Side-chain swaps in a minibinder against YmgB/AriR

The starting design was a 94-residue minibinder against the biofilm development protein YmgB/AriR. All structures and binding outcomes here were predicted by computer, and none was measured in an experiment.

Target sequence: MQQNTIELDFQTYLQSTGDQYAQEKEVIGIIVKSLIAERGRVTNKAIIMSLIAELESATDIEQLDVLRNCLEIVVGHTPNEDD

Starting design: MKKKKPSKRELLRAFAIAVADFLREMKIPGKPPKEPADELLEVVEIVAKENPDNPELKKLSKELAEAFKKGDPDAIKKILRKFVELILDIFGFD

Predicted starting complex, target first:
């Protein structure tokens, strides 16, 4: 039933990386699915705040590194005219 | 020495890294996250200088620095979330 997910600016970047960032893509995808399922929409800000919440609660060092990369990707690849 | 002004992308990236590193290092017993805190405050200073008409930025900058000095992790997390939201709003996130 779900319509196409909202196109996010970092999505084009991640699609261009092939198999790079596989874990990061999975985490972001899970967050996006969760936001759509619970709120019916997703925004870059909502993804970032979800990543912050997970960073606050996660204890596994490898997961923290993946979450750090996710945050860097989403925050650093915005729809910006200044690029 | 002149400081080179980072681009908006570079500043956001530095901000994201500093936030994540800070939250990770807060979990390590007996290791205060001094280096990530210094990085966060540096980004805060740059953004505040570029947005001098935003009094909430100046207020949050002082609160964050005070919270870092006290080492109160719950206060730091709350102020950090407010600061993340404010920075994202300034850069046009919604």

The binder met a largely helical face of the target with its first and fourth helices. On helix 1, Leu12, Ala16, Val19, Ala20 and Leu23 covered a nonpolar strip that included the target's Leu55, Leu71 and Val75. Beside them, binder Arg13, Asp21 and Arg24 formed salt bridges with target Glu72, Arg68 and Asp65, respectively. On helix 4, Val84 and Leu88 lay over the target's Ile48, Met49 and Ile52, while Arg81 paired with target Glu56 and Asp89 with target Lys45. This design was the first running best.

The first variant, A20G, was probably a neutral change for binding and was not kept. Binder Ala20 had rested against the target's Leu55 and Arg68, whereas glycine only grazed them and Leu71. The methyl group apparently contributed little.

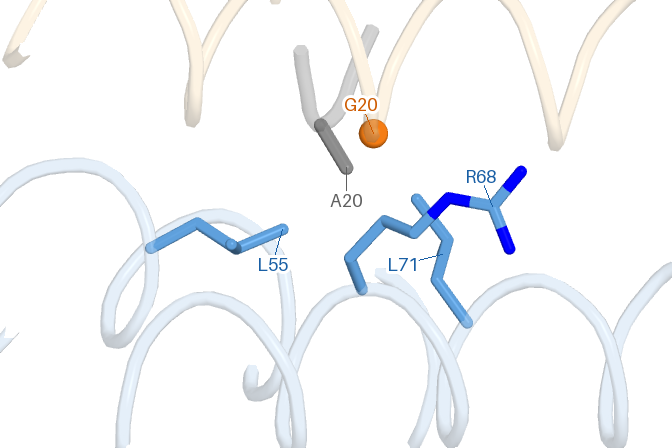
A20G beside target Leu55, Arg68 and Leu71, with the old side chain gray, the new one orange and the target's residues blue. Each close-up shows one of several predicted models, with close polar atoms joined by dashes; the discussion ignores those that don't recur across predictions.

D89W was predicted to be unfavorable for binding. The binder's salt bridge to target Lys45 gave way to a glancing contact from tryptophan. Farther off, binder Leu12 left target Val75, and Lys27 lost its hydrogen bond to the backbone of target Leu55, suggesting that the bulky ring disturbed the overall fit.

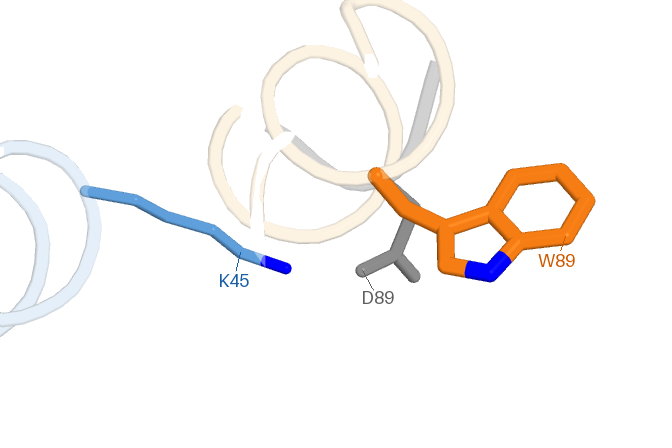
D89W near target Lys45, with the old binder laid onto the new pose.

With L12A, D21E, D89E and F93P, predicted binding deteriorated sharply, and the model could not place the binder reliably. Alanine shortened the side chain that had covered target Val75, and both glutamates lengthened salt-bridge partners. Proline replaced a ring in the binder's terminal loop that had touched target Asn44, Ile48 and Thr78. The blame could not be divided among them.

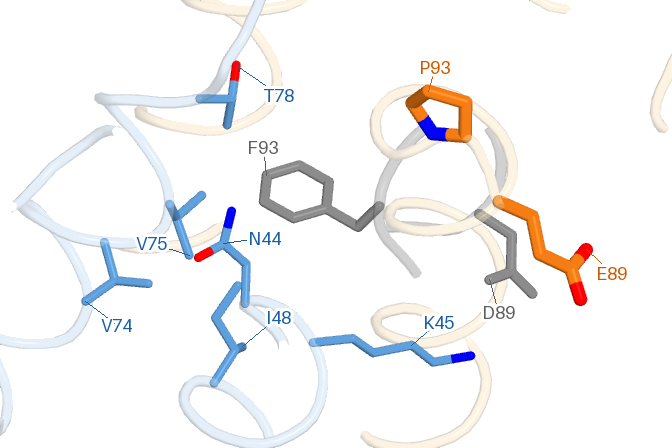
F93P and D89E near target Asn44, Lys45, Ile48 and Thr78, with the variant laid onto the earlier design's pose.

The binder was next changed by I17R, D21A, K27V and K70R, which impaired modelled binding. Arg17 hardly reached target Glu72, and Ala21 gave up the salt bridge to target Arg68. Val27 still touched target Leu64 but could not replace lysine's hydrogen bonds to the backbone of Leu55, Glu56 and Ala58. Position 70 made no lasting contact either way. Binder Arg13 also let go of Glu72, so the combined loss of polar contacts was a plausible cause.

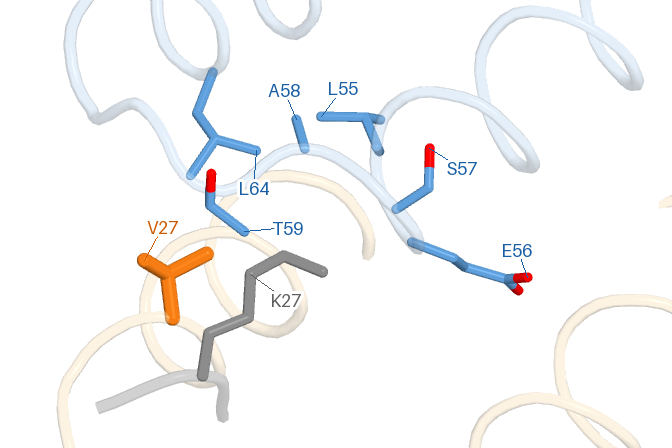
K27V beside target Leu55, Glu56, Ala58 and Leu64.

The computed outcome of I17Y, K77R, F93M and D94N was a loss in binding. Isoleucine had lain against target Glu72, but tyrosine only brushed Arg68. Met93 touched target Lys45 and Thr78 and formed a backbone hydrogen bond with Lys45, yet lacked phenylalanine's contacts with Asn44 and Ile48. Binder positions 77 and 94 stayed marginal. Poorer packing at 17 or 93 may have been responsible.

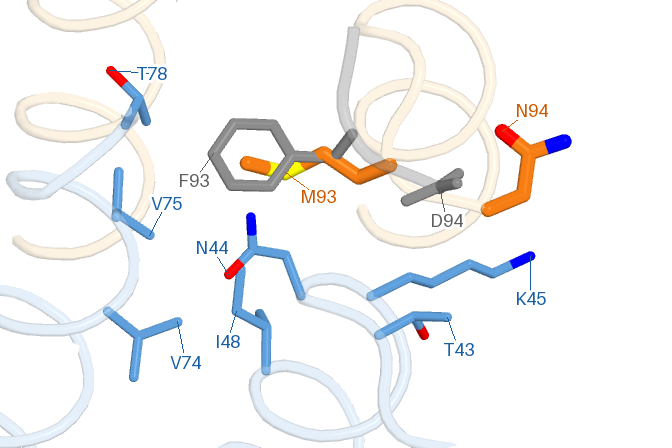
F93M and D94N near target Thr43, Asn44, Lys45, Ile48 and Thr78.

According to the model, D94H probably left recognition of the target intact. The binder's last residue went from skimming target Thr43 and Lys45 to resting on Thr43, with a hydrogen bond involving the backbone. The added contact brought no clear benefit, and the starting design remained the running best.

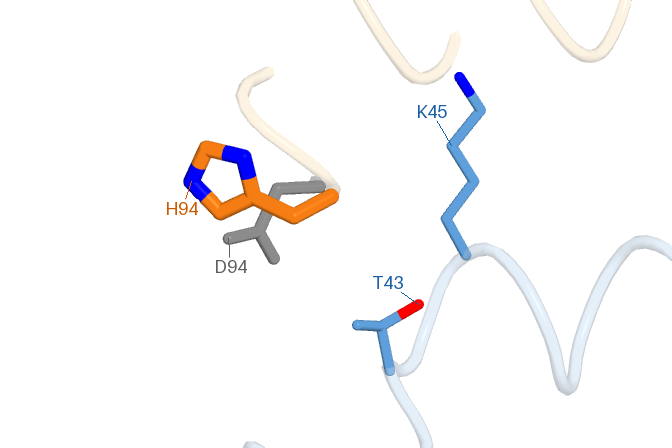
D94H beside target Thr43 and Lys45.

A20V probably made a worse binder. Valine touched the same target residues as alanine, Leu55 and Arg68, but binder Arg13 and Ile17 no longer lay against target Glu72, and new polar contacts elsewhere did not compensate. Since glycine had been tolerated, the site seemed short of room for a branched side chain.

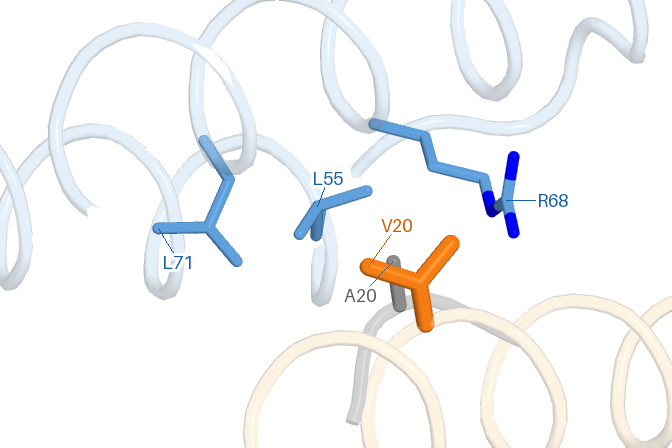
A20V against target Leu55, Arg68 and Leu71.

A16Y was strongly unfavorable in the prediction, leaving no trustworthy arrangement of the complex. Binder Ala16 had sat directly against the target's Leu71 and Val75. A tyrosine ring most likely could not fit there without prying helix 1 away.

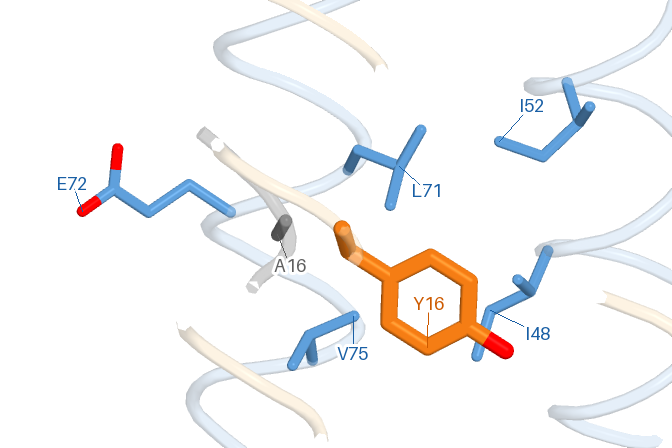
A16Y among target Ile48, Ile52, Leu71, Glu72 and Val75.

For D21A, K27Q, K77Q and F93M, predicted binding fell far below the running best, and the binder's position became uncertain. The swaps removed the acid paired with target Arg68, the lysine that bonded to the target backbone, another lysine near target Glu56, and the loop's aromatic ring. Both variants that changed Asp21 and Lys27 together had fared badly, though neither isolated them.

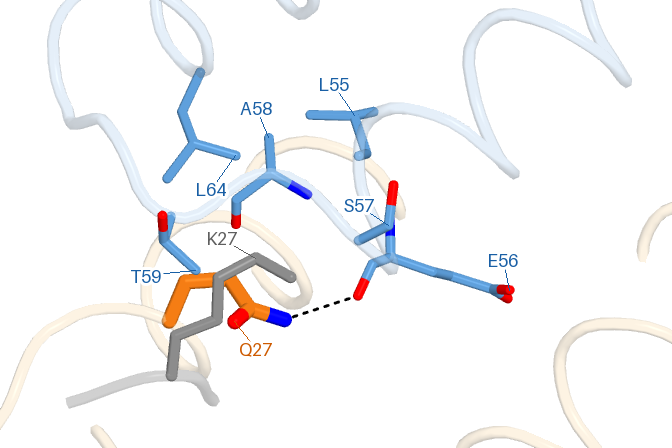
K27Q near target Leu55, Glu56, Ala58 and Leu64.

Changing the binder by D89S had no net effect on modelled binding, and the swap was not kept. Serine made no stable contact with the target, so the salt bridge to Lys45 appeared dispensable. This suggested that tryptophan had suffered for its bulk more than for the missing charge.

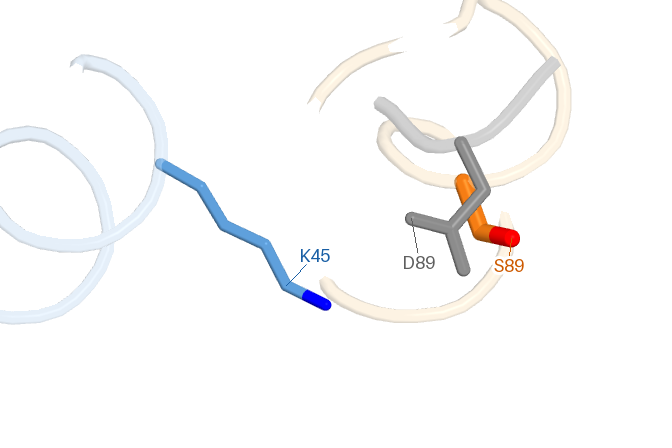
D89S near target Lys45.

The predicted result of R13L, A20S, R81Q and E85K was a large loss, with no dependable binding pose. The arginines that had paired with target Glu72 and Glu56 were both gone, and serine put a hydroxyl where alanine had met target Leu55. Lys85 brought a positive charge to a position beside target Lys45. Any of these could have contributed.

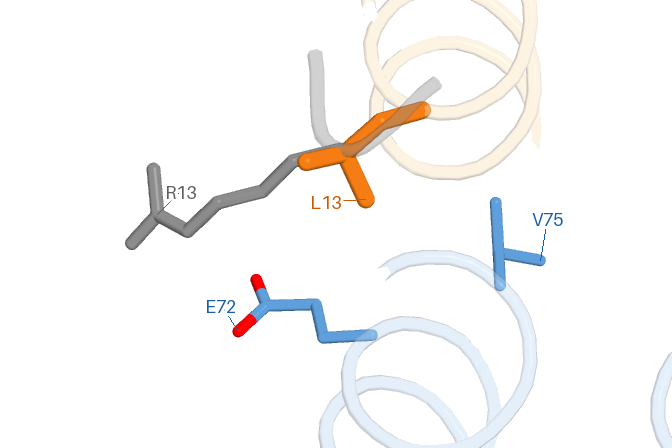
R13L near target Glu72 and Val75.

In the model, I17H probably left binding about where it was. Histidine replaced isoleucine's packing on target Glu72 with a hydrogen bond, while binder Arg13 lost its salt bridge to the same glutamate. One polar partner seemed to have been traded for another, and the swap was not kept.

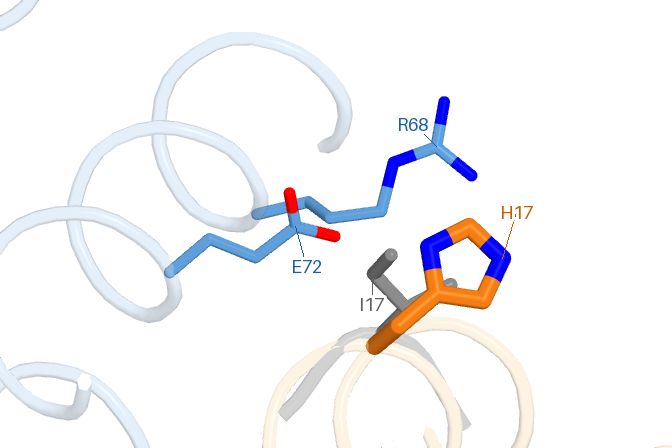
I17H beside target Arg68 and Glu72.

R24F, K27Y, R81W and L88M probably made a far worse binder, one the model could not dock with confidence. Aromatic rings replaced the basic side chains that had engaged target Asp65, Glu56 and the backbone around Ala58, and methionine replaced the leucine on target Ile48. Lost charge pairing and added bulk were both plausible causes.

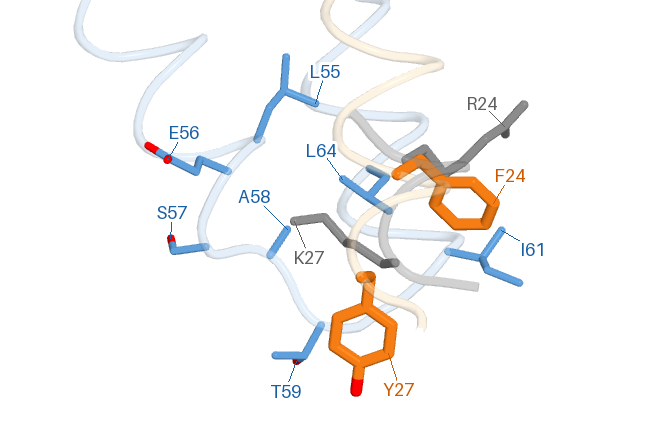
K27Y and R24F near target Leu55, Glu56, Ala58, Ile61 and Leu64.

L23H was predicted to be favorable and became the running best. Histidine lay against target Leu55 and Glu56, as leucine had, and its polar ring may have better suited this border between a nonpolar and an acidic residue. Helix 1 also resettled. Binder Arg9 gained a hydrogen bond to the backbone of target Val75, and Arg24 leaned on target Ile61 and Asp65. Meanwhile, Ala16 drew away from target Leu71 and Val75, and Lys27 lost its bond to Leu55. The contacts did not single out a cause for the gain.

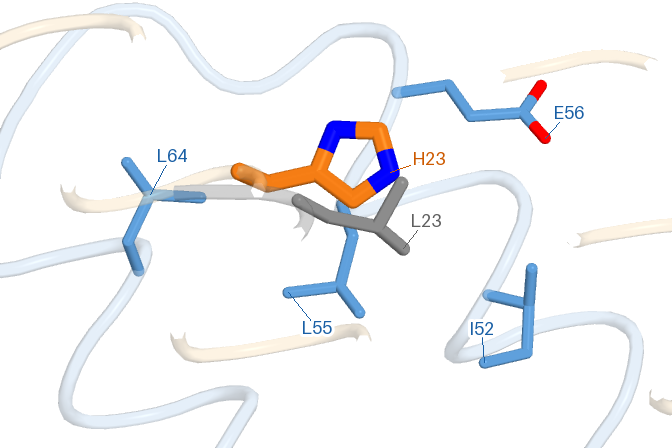
L23H among target Ile52, Leu55, Glu56 and Leu64.

With E66D, K77I, F93V and D94N added to that design, predicted binding improved, and all were carried forward. Ile77 rested on target Glu56, which lysine had scarcely reached. Binder Phe93 had lost steady contact in the L23H design, whereas valine touched target Asn44. Asn94 formed a backbone-to-backbone hydrogen bond with Asn44, replacing the contact that Asp94 had by then made with target Thr43. Position 66 stayed off the interface. Closer seating of helix 4 and the loop may have helped, but no swap could be credited alone.

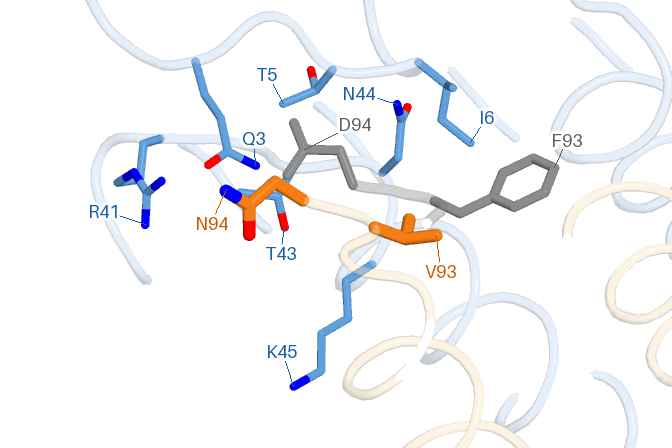
D94N and F93V near target Thr43, Asn44 and Lys45.

The binder was then changed by R13M, which enhanced modelled binding and gave a new running best. Arginine had formed a salt bridge with target Glu72 and touched Val75; methionine lay against both. Its flexible, nonpolar chain plausibly covered the valine and the glutamate's carbon stem well enough to outweigh the lost charge pair. Binder Arg9 also gained a hydrogen bond to the backbone of target Gly76, Val19 reached target Ile52, and Val93 shifted from target Asn44 to Thr78.

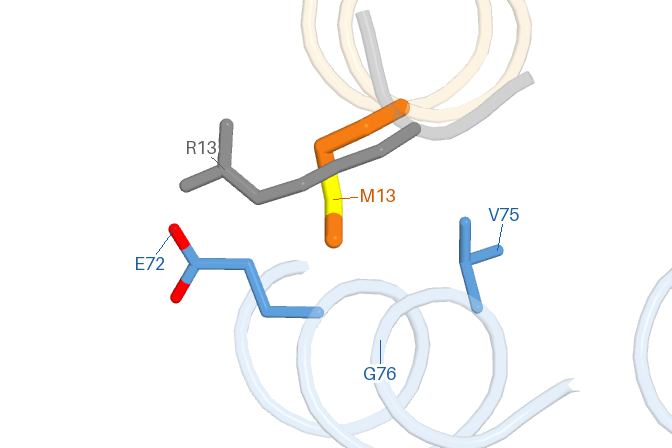
R13M against target Glu72, Val75 and Gly76.

The computed effect of L88F on engagement of the target was a loss. Leucine had fitted against target Lys45, Ile48 and Met49, but phenylalanine missed Met49. Binder Arg81 also lifted off target Met49 and Ile52, and Glu85 no longer lay on Lys45. The larger, rigid ring probably held helix 4 away from this patch.

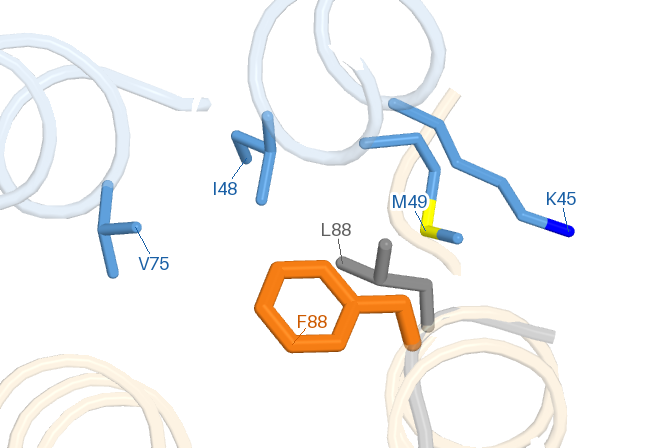
L88F among target Lys45, Ile48, Met49 and Val75.

The model indicated that L12M, H23W, I77K and R81F probably impaired recognition of the target severely. Met12 kept the contact with target Val75, and Trp23 those with Leu55 and Glu56. Phe81 retained only target Met49, losing arginine's reach across Ile52 and Ala53 and its salt bridge to Glu56, although Lys77 now paired with that glutamate. Position 81 was a natural suspect, but the bulk of Trp23 could also have mattered.

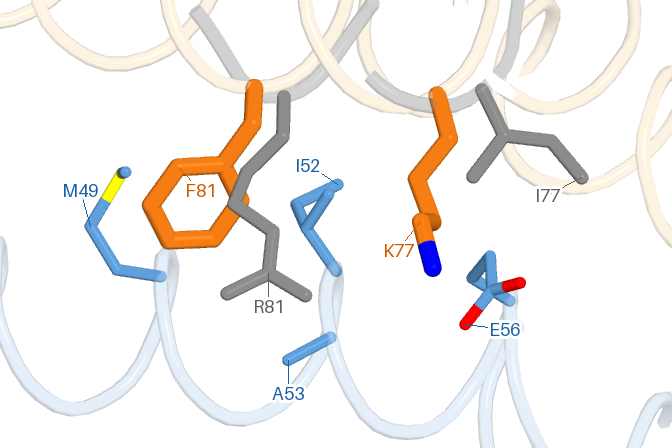
R81F and I77K near target Met49, Ile52, Ala53 and Glu56.

The best design overall carried R13M, L23H, E66D, K77I, F93V and D94N. It was predicted to bind far better than the starting design, and its interface was modelled with confidence.

Final design: MKKKKPSKRELLMAFAIAVADFHREMKIPGKPPKEPADELLEVVEIVAKENPDNPELKKLSKELADAFKKGDPDAIIKILRKFVELILDIFGVN

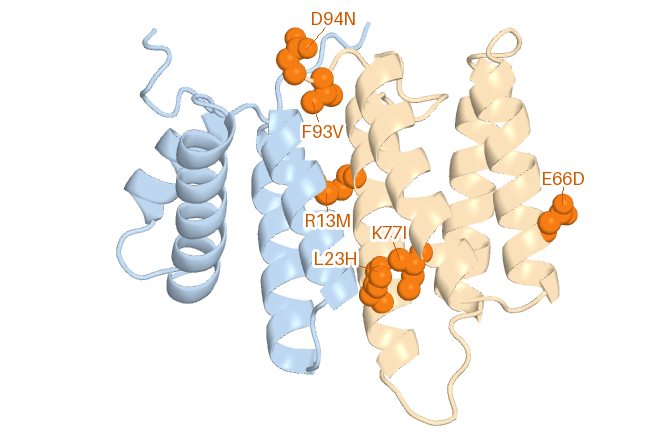
The whole final complex, with the target pale blue, the binder pale orange and the side chains that differ from the start as orange spheres.

For this target, the predictions favored two closely seated helices with modestly sized side chains at the center. On binder helix 1, that meant small residues at 16 and 20, methionine at 13 over target Glu72 and Val75, and histidine at 23 beside target Leu55 and Glu56. On helix 4, leucine at 88 suited the patch around target Ile48 and Met49, with Val84 alongside. Ile77, Val93 and Asn94 were favored only as part of a group.

Around this center, the final model kept binder Arg9 and Lys27 on the target's backbone, and Asp21, Arg24 and Arg81 paired with target Arg68, Asp65 and Glu56. Every variant that replaced one of those last four binder residues had weaker predicted binding, though always with other swaps present. The salt bridges from positions 13 and 89 appeared expendable. The clearest thing to avoid was added bulk where the fit was already close: tyrosine at 16 above all, and also valine at 20, phenylalanine at 88 and tryptophan at 89.